Interviewer: The target is a DUF3240 domain-containing protein from a Spirochaetaceae bacterium.

Target sequence: MDVTRTEIIANRALEEDIIERLREHGVPPLYTKVPAVHGAGSSGERHGDHVWPEENVLFLFYTDGAVARTIVDVVRSIKRQYPDTGVKLYQYQVDAIVL

Starting nanobody sequence: QVQLQESGGGLVQAGGSLRLSCAASGQTFNVAFMGWFRQAPGKEREFVALINLDGGSTYYADSVQGRFTISRDNAETTVYLQMNSLKPEDTAVYYCAAYRLDPLPPYVLQQYWGQGTQVTVSS

The predicted pose of the binder on its target:
Amino acid sequence: MDVTRTEIIANRALEEDIIERLREHGVPPLYTKVPAVHGAGSSGERHGDHVWPEENVLFLFYTDGAVARTIVDVVRSIKRQYPDTGVKLYQYQVDAIVL
Amino acid sequence: QVQLQESGGGLVQAGGSLRLSCAASGQTFNVAFMGWFRQAPGKEREFVALINLDGGSTYYADSVQGRFTISRDNAETTVYLQMNSLKPEDTAVYYCAAYRLDPLPPYVLQQYWGQGTQVTVSS
């Protein structure tokens, strides 16, 4: 079976919006969530003259292609609505190995 | 291998009501969500309603909120869409969808479709 892994790395402020909008587009809330890493040291980006740890969440979805495309469309709409808030999306094709 | 059979479509006047049914068969013990989508001629398929078969939580598209109700039969893997206050804009082929969940982590979400049932709302 073709399985797509979708990773959403988002500012924690968007967590509830992502979940709600996915539900509104018929994507069941069946994902793995990884808590943000706190205290990450350096930042490659600077806004002003200081560094703050970012609170991010990671969502992992394993789906067929149709659901994966819906997830992309939803996240794009969130990025358009909140262009200054951090969200990244990555997708991979994976093999589901039967053990 | 989940098979979905829709029924209950037909012709109805604006303001009327219809109730759609969808029965799931095959490997149904892994079906975690069921729902409805619709597609009008020349338009993209759109989400209508979704129900979590464990616990019964429901979700609706904004366009049908307050007019449509999704429900389930506790004894079988069958869902219903009660459609009230129908409008000509609700005219579409309504497709039942099921989401089968692989019981082993990481959970893989597989989507299955029925053949569709026509709903026509005349003005």

None of these binders has been made or assayed, so every structure and binding effect is a prediction.

With residues numbered sequentially along each chain, the first mutant has F33Y in the binder's CDR1 and L101W in CDR3. What happens?

Designer: Predicted binding is essentially unchanged, so the starting design remains the running best. Tyrosine adds a hydroxyl and tryptophan a large ring, but neither design has a reliable placement on the target, so I can't assign them contacts.

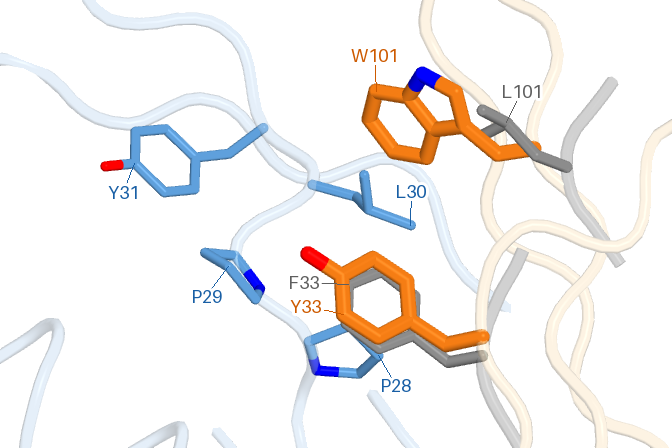
F33Y and L101W near target P28, P29, L30 and Y31, with old side chains gray, new ones orange and target residues blue. In every panel, a dashed line is a polar contact in that particular model; a bond that most other predictions lack is treated as absent in the text.

Interviewer: What about L50V in CDR2 with L101F?

Designer: That pair is predicted to weaken binding. Valine shortens one hydrophobic side chain and phenylalanine enlarges the other, but with the binding mode still uncertain, contacts offer no explanation.

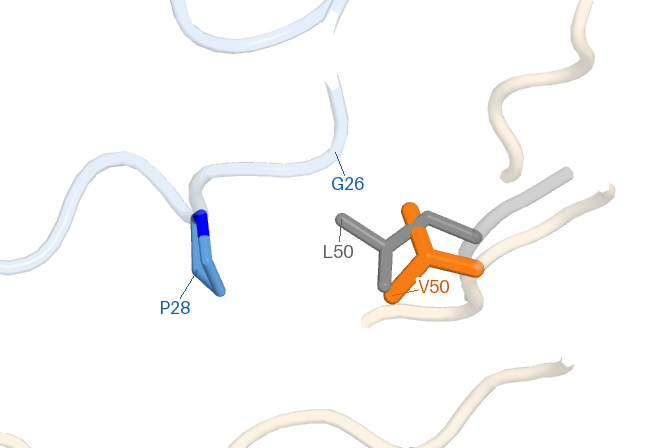
L50V beside target G26 and P28.

Interviewer: And Y59Q in CDR2 with P105F in CDR3?

Designer: Predicted binding is improved, and this mutant becomes the running best. A credible binding mode now appears, with binder Q59 resting against target R23 and binder F105 lying on target A96, I97 and V98. A phenyl ring plausibly suits that hydrophobic stretch, and removing proline may free the loop to reach it. Both mutations arrive together, though, so neither gets sole credit.

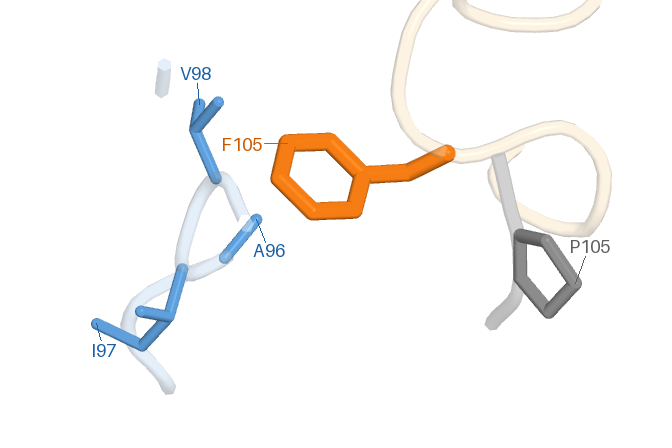
P105F by target A96, I97 and V98, with the old binder overlaid on the new pose.

Interviewer: How does that design respond to F33M plus Q111W in CDR3?

Designer: They are predicted to destabilize the complex greatly. In the running best, binder F33 sits on target P28 and P29, while binder Q111 makes a backbone hydrogen bond to target D64 and touches V67. The mutant has no dependable placement. Methionine gives up the flat face that suits proline rings, and tryptophan may be too bulky at 111.

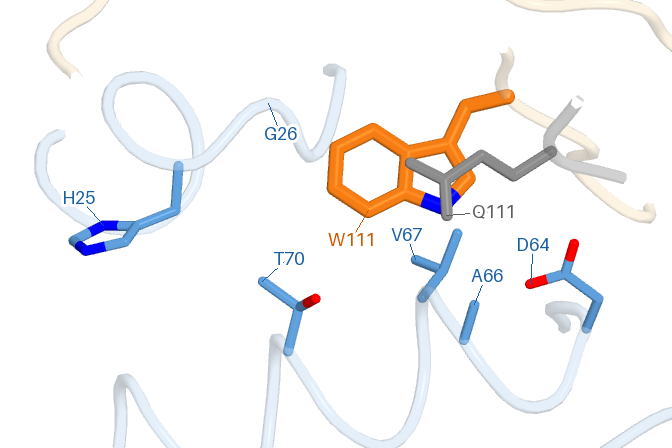
Q111W among target D64, A66, V67 and T70.

Interviewer: Suppose Q59Y restores the original tyrosine, alongside Y107I in CDR3.

Designer: Predicted binding is reduced. Beforehand, binder Q59 contacts target R23, and binder Y107 only grazes target L30 and Y62. Afterwards the binding mode is uncertain. Glutamine may fit better at 59, or Y107 may help shape its loop despite making little contact.

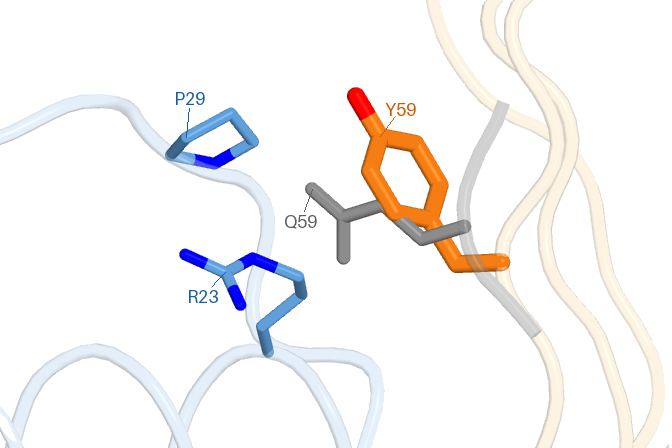
Q59Y near target R23 and P29.

Interviewer: What do the neighboring CDR3 mutations L109S and Q110F do?

Designer: They are predicted to weaken binding sharply. Binder L109 nestles against target P28 and L30 and forms main-chain hydrogen bonds with target Y62 and D64, while binder Q110 touches target M1. The mutant no longer settles clearly on the target. Serine could make the same backbone bonds, but leucine's hydrophobic bulk may be what holds them in position. The added phenylalanine could also contribute.

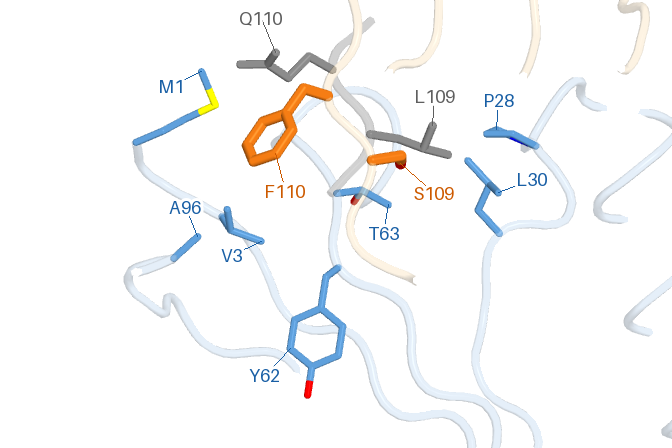
L109S and Q110F with target M1, P28, L30 and Y62.

Interviewer: How about F33W with Q111R?

Designer: Predicted binding is greatly improved, and both mutations join the running best. Binder W33 keeps the contacts with target P28 and P29 and also reaches L30. Binder R111 retains the backbone bond to target D64 and the contact with V67, adding hydrogen bonds to target T70 and the backbone of A66. Elsewhere, binder L50 shifts from target P28 to G26, and binder Y99 loses target V67. The broader ring and the longer hydrogen-bond donor may both help.

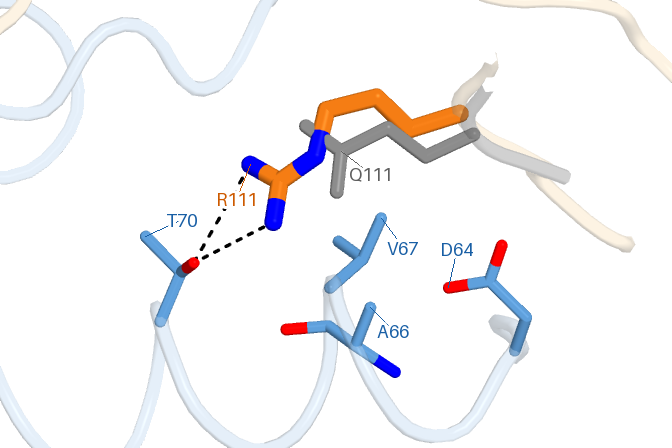
Q111R alongside target D64, A66, V67 and T70.

Interviewer: From there, what follows from Y99S and R111H, both in CDR3?

Designer: A large loss of binding is predicted. Binder Y99 normally hydrogen-bonds to the backbone of target G26 and leans on P28, while binder R111 bonds to target D64, A66 and T70. The mutant's position is unresolved. Both replacements are shorter, so they probably cannot span the same distances.

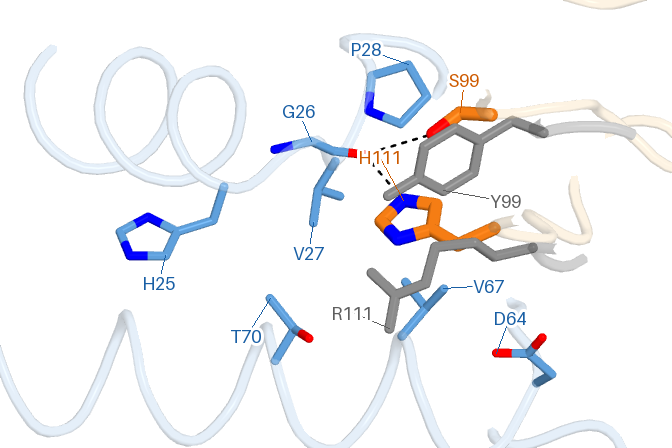
R111H and Y99S near target G26, P28, D64, V67 and T70.

Interviewer: And L50N combined with F105W?

Designer: The combination is predicted to destabilize the complex. Binder N50 trades leucine's packing against target G26 for a hydrogen bond to its backbone, and binder W105 covers target A96, I97 and V98 just as phenylalanine does. The contacts don't clearly explain the loss. Burying a polar amide may cost more than its bond returns, and the larger ring finds no new partner.

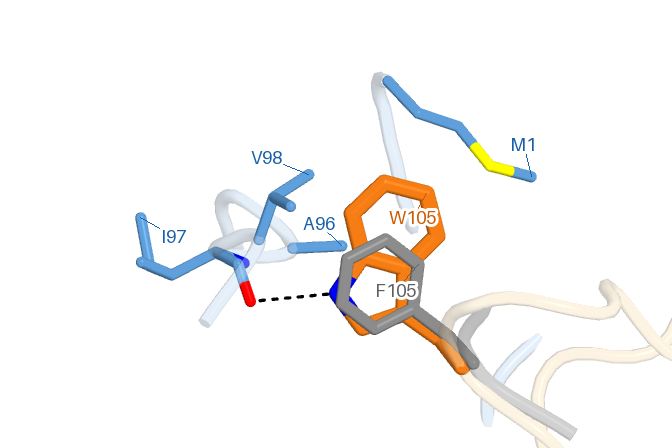
F105W beside target M1, A96, I97 and V98.

Interviewer: What is the effect of Q59G and Y99V?

Designer: Predicted binding falls steeply. Binder Q59 contacts target R23 in the running best, and binder Y99 engages target G26 and P28, but the mutant cannot be placed with confidence. Glycine has no side chain to offer, and valine lacks tyrosine's reach and hydroxyl, so either could be responsible.

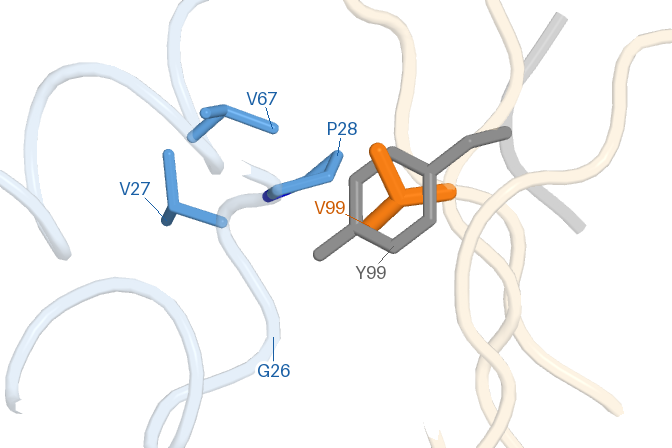
Y99V with target G26, V27, P28 and V67.

Interviewer: Where do F105Y and L109E lead?

Designer: To much weaker predicted binding. Both original residues meet hydrophobic surfaces, binder F105 at target A96 through V98 and binder L109 at target P28 and L30, and no reliable arrangement survives the change. I suspect the cost of burying glutamate's charge, which fits the earlier serine mutant at 109, though the hydroxyl at 105 may matter too.

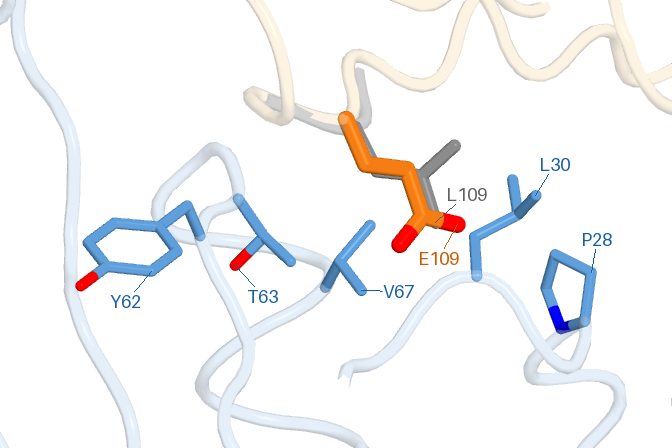
L109E among target P28, L30, Y62 and T63.

Interviewer: What about F29D in CDR1 and N52S in CDR2?

Designer: These are predicted to strengthen binding, and the mutant becomes the running best. Neither position touches the target consistently, before or after. Elsewhere, binder Y99 regains target V67 and binder F105 picks up target M1. The mutations may subtly reposition the loops, but their own contacts don't explain the gain.

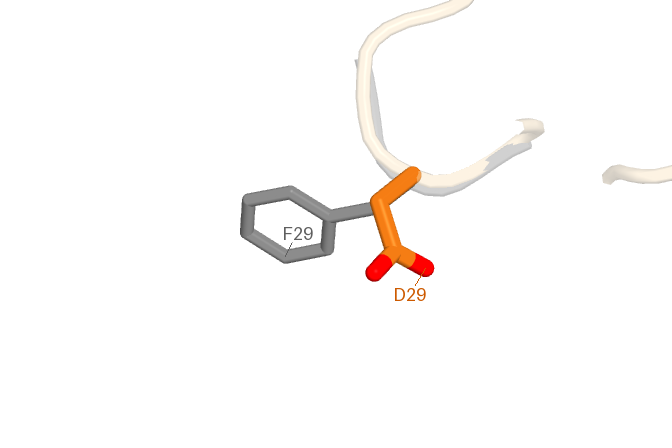
F29D, with no target residue close enough to be drawn.

Interviewer: How do A32V in CDR1 and L104K in CDR3 fare?

Designer: They leave predicted binding about level, so neither is kept. Binder residue 32 just brushes target L30 as either alanine or valine, and binder residue 104 has no consistent partner in either form. Binder Y99 loses target V67, which suggests that contact is not decisive.

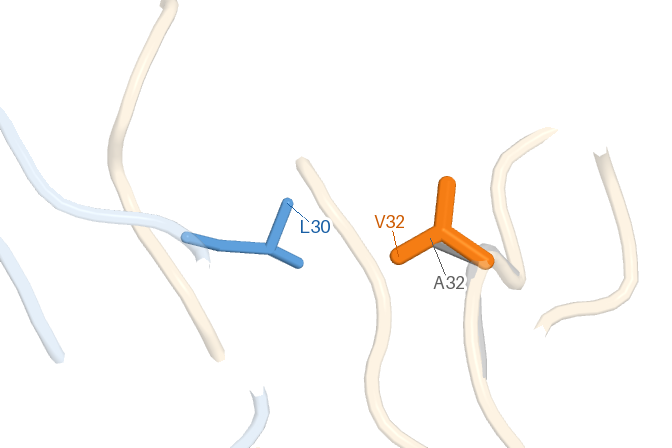
A32V next to target L30.

Interviewer: What if Q59Y is paired with F105R?

Designer: The complex is predicted to be strongly destabilized. Binder Y59 still touches target R23, but binder R105 keeps only target A96, losing M1, I97 and V98. Target R23 also loses its hydrogen bond with the backbone of binder Y60 and its salt bridge with binder D62, and binder D102 leaves target M1. New contacts from binder L50, L101 and Q110 apparently don't compensate. A charged group probably suits the hydrophobic patch poorly, though Q59Y may share the blame.

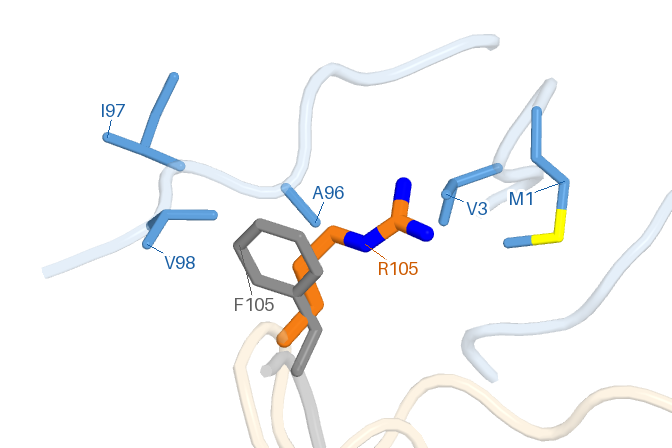
F105R facing target M1, A96, I97 and V98.

Interviewer: And Q59K with F105D?

Designer: Predicted binding is reduced. Binder K59 maintains contact with target R23, although that brings positive charges together. Binder D105 retains only target A96, giving up M1, I97 and V98, while binder L50 gains target P28 and binder L104 gains target V98. With either charge at 105, that residue loses most of its partners, suggesting the patch needs a nonpolar surface.

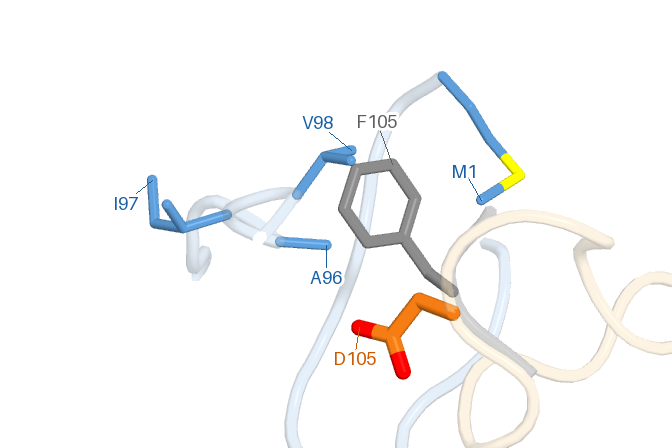
F105D near target M1, A96, I97 and V98.

Interviewer: What comes of Q59L and R111Y?

Designer: They are predicted to weaken binding severely. The running best has binder Q59 against target R23 and binder R111 engaging target D64, A66, V67 and T70, whereas the mutant has no clear binding mode. Every mutant with a ring at 111 fares badly, which hints that a flexible polar chain fits better, but each carries a second mutation.

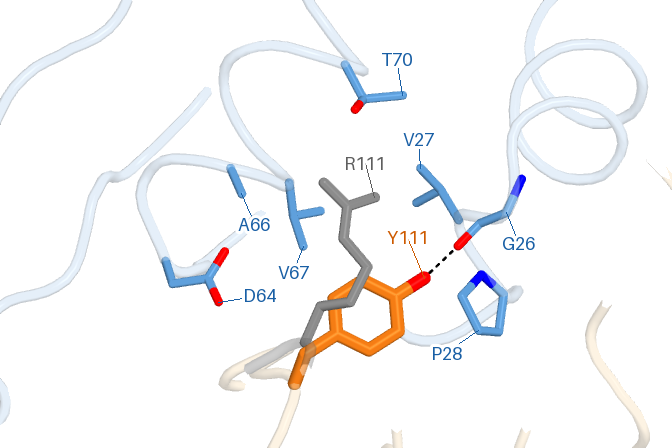
R111Y by target D64, A66, V67 and T70.

Interviewer: How about A32F and W33Y, side by side in CDR1?

Designer: Predicted binding is greatly reduced. Binder F32 loses alanine's faint contact with target L30, while binder Y33 meets target P28, P29 and L30 as tryptophan does. Farther away, binder L50 gains target P28 and binder L101 gains target L30, but binder Y60 and D62 lose their bonds to target R23. The local contacts explain little, so the altered bulk may be shifting the whole binder.

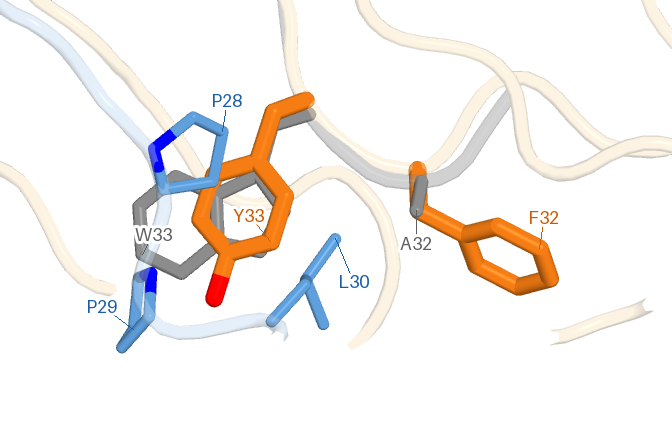
W33Y and A32F with target P28, P29 and L30.

Interviewer: Which design is best overall?

Designer: The one carrying F29D, F33W, N52S, Y59Q, P105F and Q111R. Its predicted binding is far better than the starting design's, and its modelled interface is moderately confident.

Final sequence: QVQLQESGGGLVQAGGSLRLSCAASGQTDNVAWMGWFRQAPGKEREFVALISLDGGSTQYADSVQGRFTISRDNAETTVYLQMNSLKPEDTAVYYCAAYRLDPLFPYVLQRYWGQGTQVTVSS

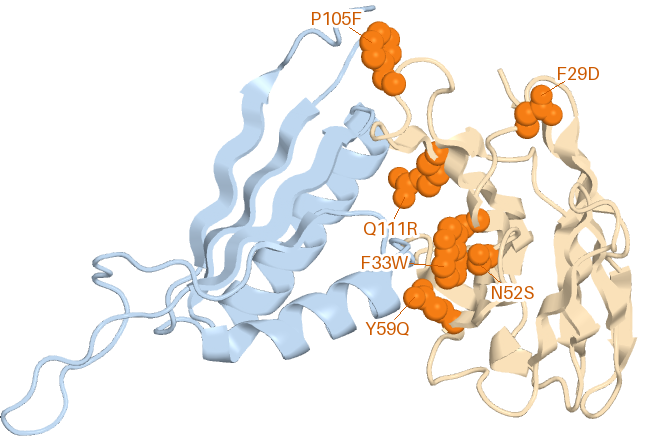
The whole final complex, with the target pale blue, the binder pale orange and side chains that differ from the start as orange spheres.

Interviewer: So what does this target want from a binder?

Designer: The predictions favor hydrophobic cover for two patches. Target P28, P29 and L30 take a broad aromatic ring at binder 33, with tryptophan in the best design, and a nonpolar leucine at binder 109, whose backbone pairs with target Y62 and D64. Target M1, A96, I97 and V98 take phenylalanine at binder 105.

Around those patches, they favor polar groups with enough reach: arginine at binder 111 for target A66 and T70, and tyrosine at binder 99 for the backbone of target G26. Target R23 is held by binder Q59, the backbone of Y60 and the acidic D62. Binder F37, F47 and L50 add nonpolar contact around target G26.

The predictions argue against charge at binder 105, polar side chains at 109, rings at 111, short residues at 99 and changes that disturb the bonds to target R23. Because the mutations come in pairs, each of these preferences remains an inference.